# Changing a minibinder against a DUF3152 protein

The target was a DUF3152 domain-containing protein from Streptomycetaceae.

Target sequence: MERGPGTFTWAVPASGRAGRGGKLVRYGVKVEDGTGLDAATVAAEIDRVLRDDRGWTRRGVASFQHVTGPPYDMVLQIVSPATADEMCGAWGLDTGGELNCANAPDLVVNVRRWVELSDQYKGRPHDYRALIINHEAGHVLGYGHRGCPGPGKPAPALMQQIKGLDGCVANPWVNDDAGAFIDGPRIP

Starting binder: MTEEELIRLFREDEEFREAWKEVQKLARGPMTPKEEKRYYELLEKMKERGNPEVVERLAMMLYV

Predicted starting complex, target first:
């Protein structure tokens, strides 16, 4: 599907708040009609990522509440390629029918990327979706971009991994198995 | 820099506008070392012509 109708189905919350303390991020989830994706299924995957101990809830950095109305700190929306181009284009971004974009509170996920992933994440659909979610949540929390900390190291979630990994290993998570923040050089 | 000043830059500053177009093109996928150097040079040019904070915000809208 290249162009959806511009109508959406909003997922309803099915779980309580993910995490405790920190900055509360209120988020909504919607899916453009005709994408072939089920809004509840998409929301369940987003919820699993946001409550994962490798994500932003570790050490009380943030908590996430799925809500059904404004105010939103983050709106995760999966859209047709044409709708992504229209929304991103309104913000001055050329997504070429292929790419995601974000302008808080809006995270605009091109359905192509949700389904087909990026080159760095081929065969790893859950991981690429986790990267999108954690990367954008990081921006909502005030984090800027990071670069690769060194060859063979995990790429930070705040790295723009579609640009290449600079020798890092593709990684969608905020914290390592020991609970340490996966960081790297600050990038403008 | 106000939103009005940013809109003016896009409308009236060809060098700013063209730099942003090239940044976006480079940000779509893997870059060679030469392309990576060019990417950061373009961001610096944009900061010199505009406002560093606004340019950082524009960069955060880019692709992941």
């Amino acid at each position: 599907m290249e162009r959806g109708p511009g109508t959406f189905t909003w997922a309803v919350p099915a779980s309580g708040r993910a995490g405790r303390g920190g900055k509360l991020v209120r988020y909504g989830v919607k899916v453009e009609d005709g994408t072939g994706l089920d809004a509840a299924t998409v929301a369940a995957e987003i919820d699993r990522v946001l409550r994962d101990d490798r994500g932003w809830t570790r050490r009380g950095v943030a908590s996430f509440q799925h809500v059904t109305g404004p105010p939103y700190d983050m709106v995760l929306q999966i859209v047709s390629p044409a709708t992504a181009d229209e929304m991103c284009g309104a913000w001055g971004l050329d997504t070429g029918g292929e790419l995601n974009c974000a302008n808080a509170p809006d995270l605009v996920v091109n359905v192509r990327r949700w389904v087909e992933l990026s080159d760095q994440y081929k065969g790893r659909p859950h991981d690429y979706r986790a990267l999108i979610i954690n990367h954008e949540a990081g921006h909502v929390l005030g984090y800027g971009h990071r670069g690769c900390p060194g060859p063979g190291k995990p790429a930070p979630a705040l790295m723009q991994q579609i640009k290449g990994l600079d020798g890092c290993v593709a990684n969608p998570w905020v914290n390592d198995d020991a609970g340490a923040f996966i960081d790297g050089p600050r990038i403008p | 820099m106000t939103e009005e000043e940013l809109i003016r830059l896009f409308r009236e500053d060809e060098e700013f506008r063209e730099a942003w177009k090239e940044v976006q093109k480079l940000a779509r996928g893997p870059m060679t070392p030469k392309e990576e150097k060019r990417y950061y040079e373009l961001l610096e040019k944009m900061k010199e012509r505009g406002n560093p904070e606004v340019v950082e915000r524009l960069a955060m809208m880019l692709y992941v």

All structures and effects on binding below were computed by a prediction model, not measured.

## Trial 1: W to L at position 20, R to Y at 28, M to N at 60

In the starting binder, the first parent, W20 hydrogen-bonded to the backbone of target G92 and packed against L93. Binder R28 formed a salt bridge with target D94, and binder M60 lay against target H139 and H145.

Carrying these changes, the binder was predicted to attach less firmly. No reliable pose emerged. Losing a large aromatic ring, a charge pair and a nonpolar contact together was plausibly too much.

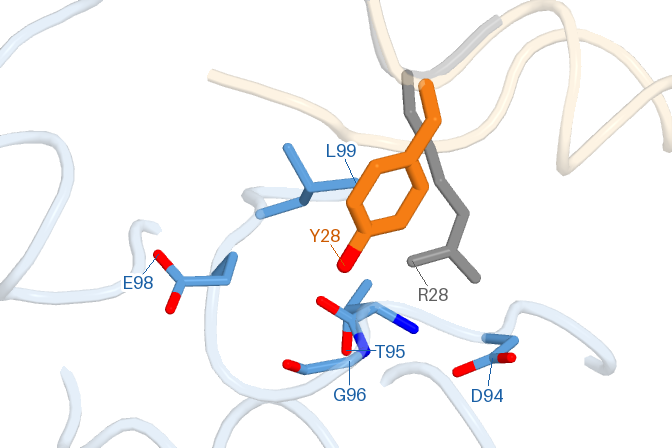
R to Y at position 28 near target D94 and L99, overlaid on the parent's pose, with the old side chain gray, the new orange and the target blue. Throughout, dashed lines are the polar contacts of just the one model drawn; the text goes by what most predictions agree on, which may be fewer bonds.

## Trial 2: M to Q at position 31

Binder M31, in a loop, packed against target K163 and shared a backbone hydrogen bond with it.

In the model, this change seemed highly favorable to binding, and the variant became the parent. Q31 kept both contacts. Binder Y39 moved its hydrogen bond from target K163 to Q160, while binder Y40 gained one to K163. A polar amide may suit the lysine's surroundings better than methionine, though Q31 itself added no bond.

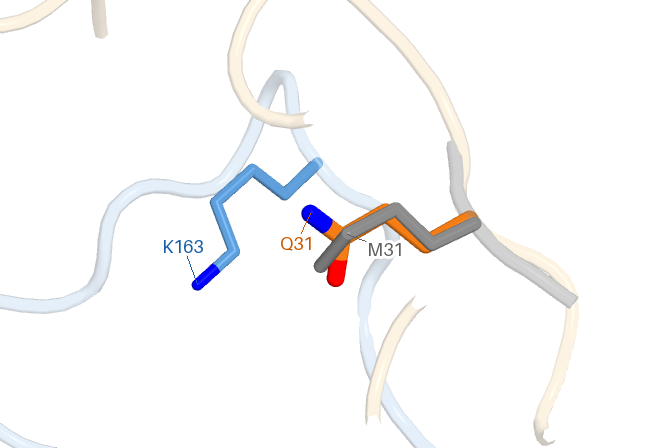
M to Q at position 31, beside target K163.

## Trial 3: Q to L at position 31, Y to E at 39, V to Q at 64

Binder Q31 and Y39 both rested on target K163. The terminal V64 packed against target L131, I132 and H135.

Against the parent, the predicted advantage in binding went to the parent. E39 formed a salt bridge with target K163, and Q64 made several hydrogen bonds, but binder Y40 lost its hold on target K163 and I187. Losses around the lysine may have outweighed the gains.

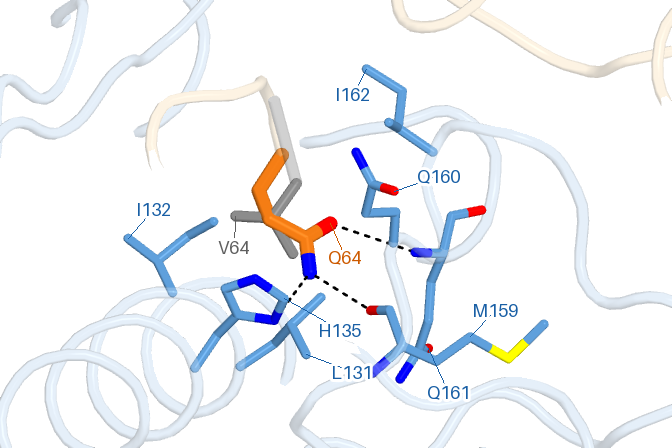
V to Q at position 64, among target L131, I132, H135 and Q161.

## Trial 4: P to E at position 30

Binder P30, a loop residue, only grazed target Q120 and I162 through G164.

Predicted binding stayed about level, and the parent was kept. E30 hydrogen-bonded to target Q120 and, backbone to backbone, to I162. Such bonds may merely repay the cost of displacing water.

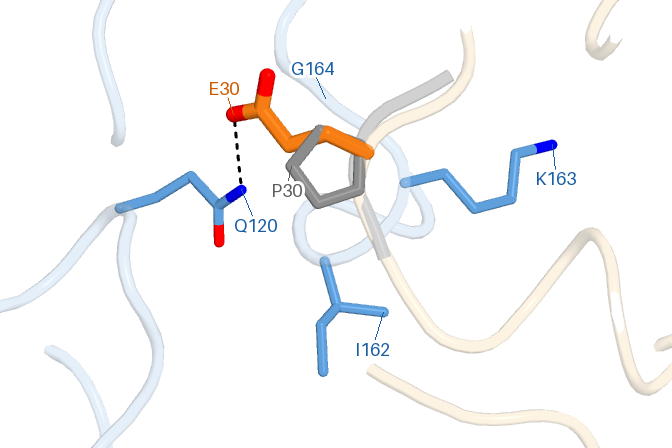
P to E at position 30, near target Q120 and I162.

## Trial 5: P to W at position 30

The same lightly engaged proline was replaced with the largest side chain.

Once this change was made, the binder was expected to grip far more loosely, and the model could not place it confidently. Since glutamate was tolerated, the bulky ring was a likelier cause than the loss of proline.

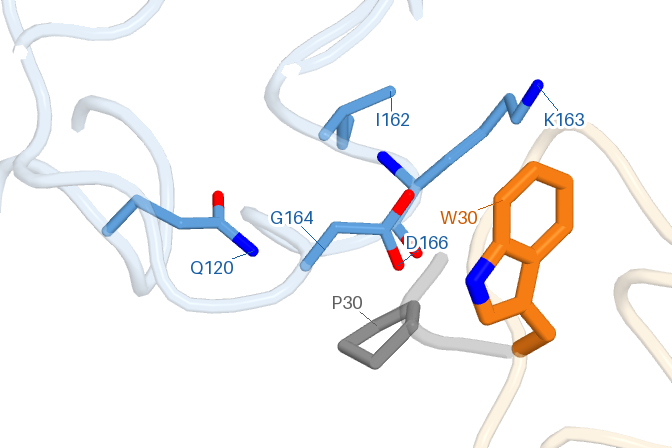
P to W at position 30, overlaid on the parent's pose near target Q120, K163 and G164.

## Trial 6: Q to N at position 24, P to Y at 30, V to H at 64

Binder Q24 hydrogen-bonded to the backbone of target G92 and D94. P30 made little contact, and V64 rested on the target helix bearing H135.

With these changes, the binder was predicted to hold less firmly. Y30 packed against target G164, but H64 lost target L131. N24, one carbon shorter than glutamine, lost both hydrogen bonds, probably for lack of reach.

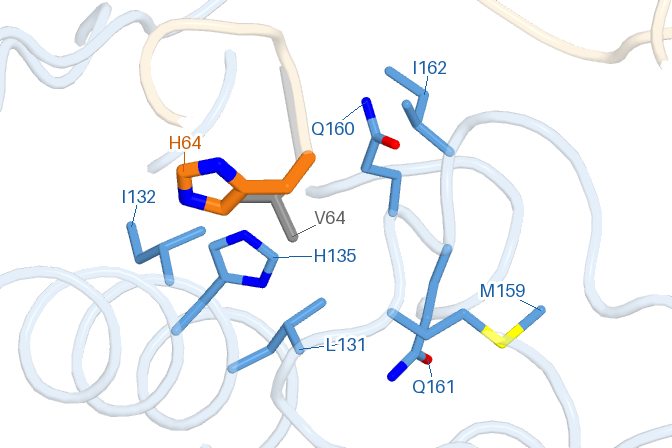
V to H at position 64, near target L131, I132 and H135.

## Trial 7: P to E at position 30, A to M at 59, Y to G at 63

Binder P30 and A59 were marginal contacts. Y63 hydrogen-bonded to the backbone of target D94 and covered T95 and L99.

This set appeared strongly unfavorable to modelled binding. M59 reached target P188 and G63 made a backbone bond with target N100, but the tyrosine's contacts vanished, as did binder Y40's packing on target I187. E30 had been neutral alone, which pointed toward the other changes or the combination.

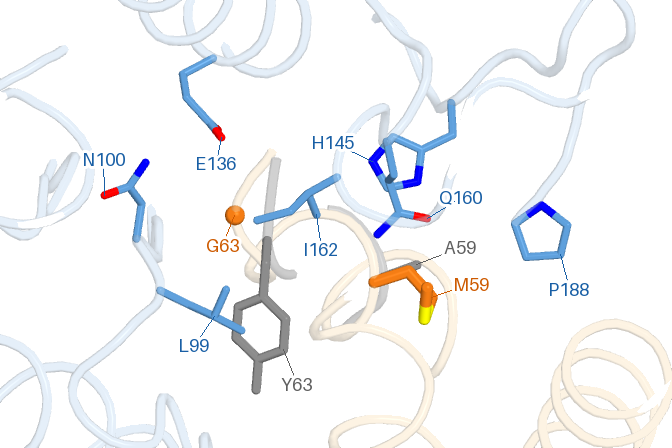
Y to G at position 63 and A to M at 59, with target L99, N100 and P188.

## Trial 8: Q to M at position 31, K to R at 47, M to R at 60

Binder Q31 lay against target K163, K47 against target P188, and M60 against target H139.

In predicted binding, the parent won by a wide margin. R60 still met target H139, but R47 drew away from P188. Restoring M31 reversed the tyrosine hydrogen bonds gained in trial 2, and that reversion could explain much of the loss.

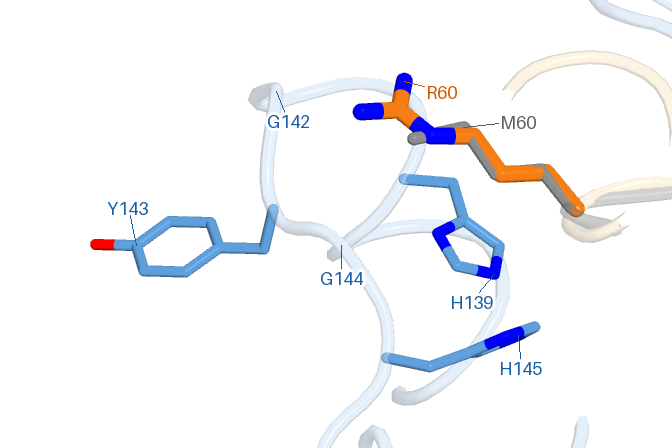
M to R at position 60, near target H139 and H145.

## Trial 9: Y to F at position 39, M to I at 60, Y to L at 63

Binder Y39 and Y63 hydrogen-bonded to target Q160 and D94, respectively, while M60 touched target H139.

Predicted binding dropped sharply, leaving no dependable pose. Both hydroxyl groups were gone, and branched isoleucine may have fitted poorly where flexible methionine had been. These effects could not be separated.

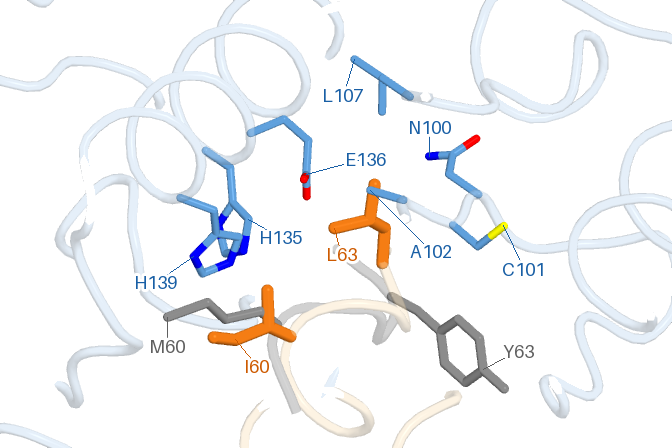
Y to L at position 63 and M to I at 60, near target N100, H135 and H139.

## Trial 10: L to Q at position 26, L to F at 62, V to I at 64

Binder L26 brushed target K163, L62 brushed target L93, E136 and Q160, and V64 packed beside target H135.

Once these changes were made, the expected grip was much looser and the pose uncertain. Two larger nonpolar side chains may have crowded the binder's tail.

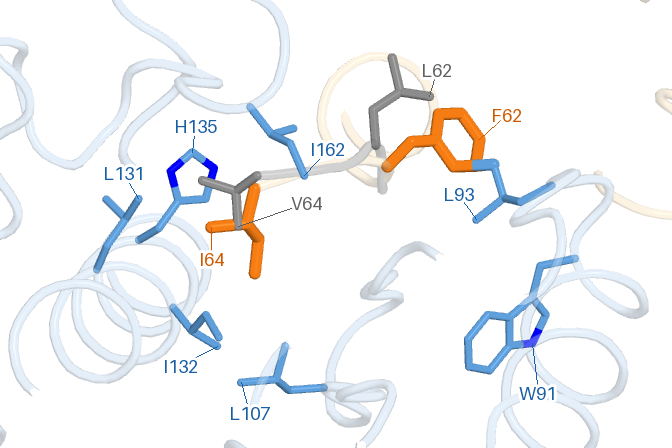
V to I at position 64 and L to F at 62, near target W91, L93 and H135.

## Trial 11: A to M at position 27

Binder A27, on the second helix, packed against target K163.

Carrying methionine here, the binder was predicted to attach far less firmly, with no settled pose. The close approach to the lysine probably left room only for a small side chain.

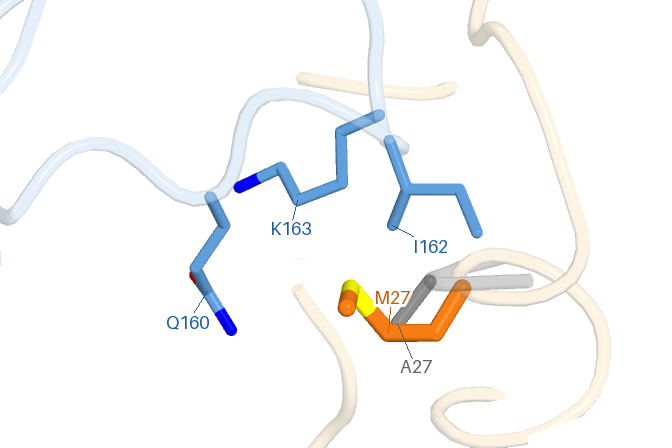
A to M at position 27, beside target Q160, I162 and K163.

## Trial 12: E to V at position 36

Binder E36, on the third helix, sat near the like charge of target D166.

The change seemed very unfavorable to computed binding, and no trustworthy pose remained. The contacts did not explain this, since a repulsion had been removed. Valine's poor fit to helices may have mattered.

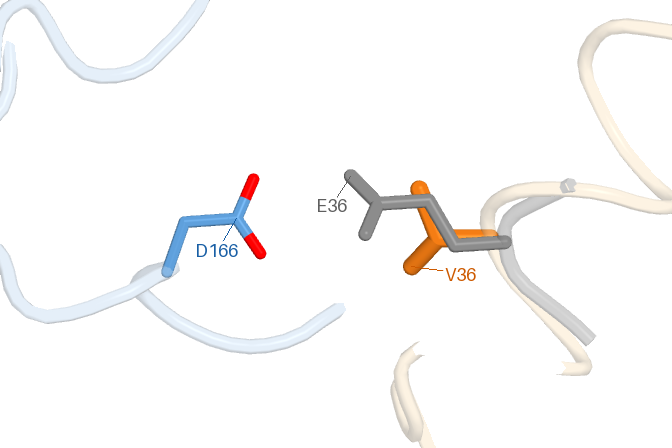
E to V at position 36, overlaid on the parent's pose near target D166.

## Trial 13: R to W at position 28, P to G at 30, M to L at 60

Binder R28 paired with target D94 and packed against L99. P30 made slight contact, and M60 met target H139.

The predicted advantage lay heavily with the parent, and the variant's placement was unresolved. Tryptophan could not replace the salt bridge, and glycine may have loosened the loop.

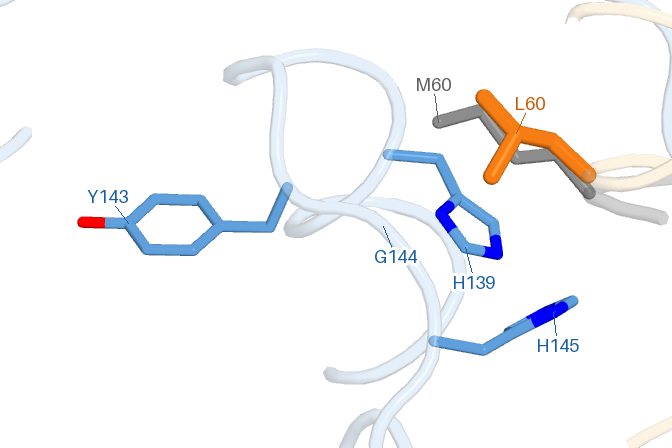
M to L at position 60, near target H139 and H145.

## Trial 14: L to Q at position 43

Binder L43, on the third helix, packed against target P188.

Predicted binding fell steeply, without a convincing pose. An amide probably suited this nonpolar contact poorly, or disturbed the binder's own helix packing.

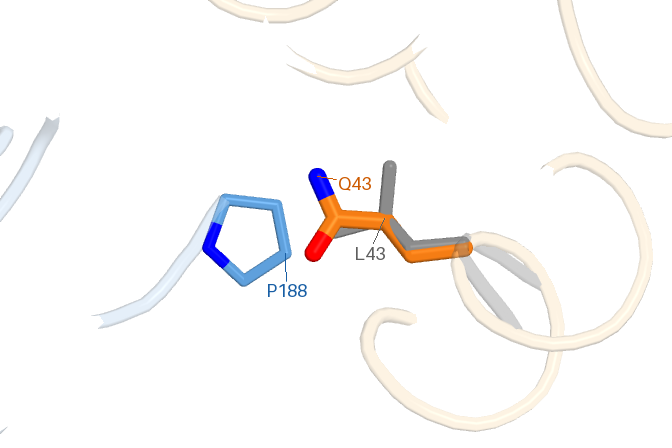
L to Q at position 43, overlaid on the parent's pose beside target P188.

## Trial 15: I to K at position 7, Y to G at 63, V to Q at 64

Binder I7 had no lasting target contact. Y63 covered target T95 and L99, and V64 met target L131, I132 and H135.

Once these changes were made, the binder was expected to grip more tightly, and it became the parent. K7 stayed off the interface. G63 made a backbone bond with target N100. Q64 hydrogen-bonded through its backbone to target N100 and Y128, and also bonded to H135 and the backbone of Q161 and I162.

Each tail change had appeared separately in a losing variant. Together, glycine's flexibility may have helped glutamine settle, although no change was isolated.

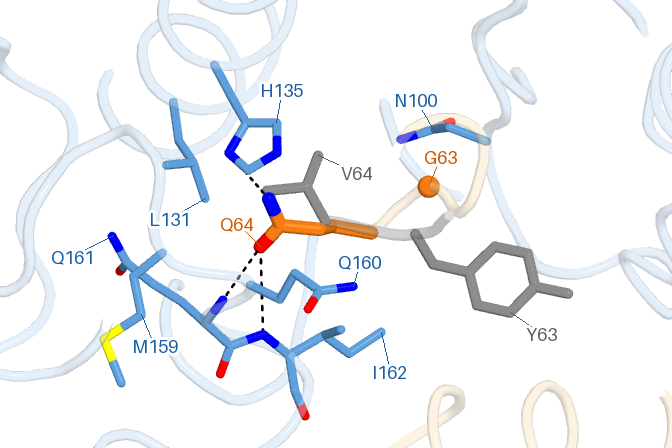
V to Q at position 64 and Y to G at 63, among target N100, H135, Q161 and I162.

## Trial 16: R to K at position 28, G to N at 29, Q to N at 64

Binder R28 bonded to both the side chain and backbone of target D94. G29 skimmed target I162 and K163, and Q64 held its hydrogen-bond network.

With these changes, the binder was predicted to attach much less firmly. K28 kept the salt bridge but lost the backbone bond, N29 added nothing, and N64 lost target N100 and I162. The shorter side chains probably could not span as many partners.

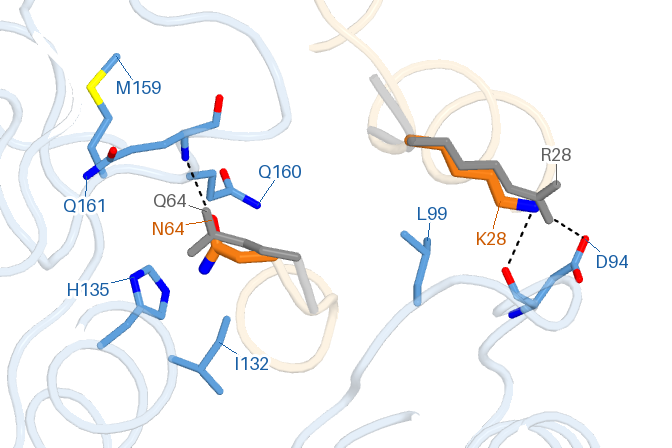
Q to N at position 64 and R to K at 28, with target D94, L99, H135 and Q161.

## The final design and what the target wants

The best design came from trial 15: MTEEELKRLFREDEEFREAWKEVQKLARGPQTPKEEKRYYELLEKMKERGNPEVVERLAMMLGQ

It carried K7, Q31, G63 and Q64, had a confidently modelled interface, and was predicted to bind far better than the starting binder.

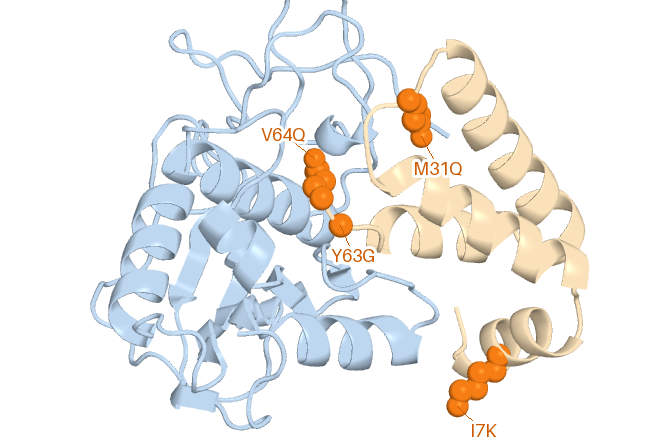
The final complex, with the target pale blue, the binder pale orange and the changed side chains as orange spheres.

The predictions favored binder W20, Q24 and R28 along target G92 to D94, supplying an aromatic ring, a long amide and a positive charge. Around target K163, they favored small A27, polar Q31 and the tyrosines at 39 and 40. Binder M60 and M61 provided flexible nonpolar packing against target H139 and the W91 and L93 patch, while G63 and Q64 together bonded the tail to target N100, H135 and Q161.

Single changes argued against methionine at binder position 27, tryptophan at 30, valine at 36 and glutamine at 43. Combined changes suggested, less certainly, avoiding shorter side chains at 24, 28 and 64 or replacing M60. Extra hydrogen bonds alone did not guarantee better predicted binding.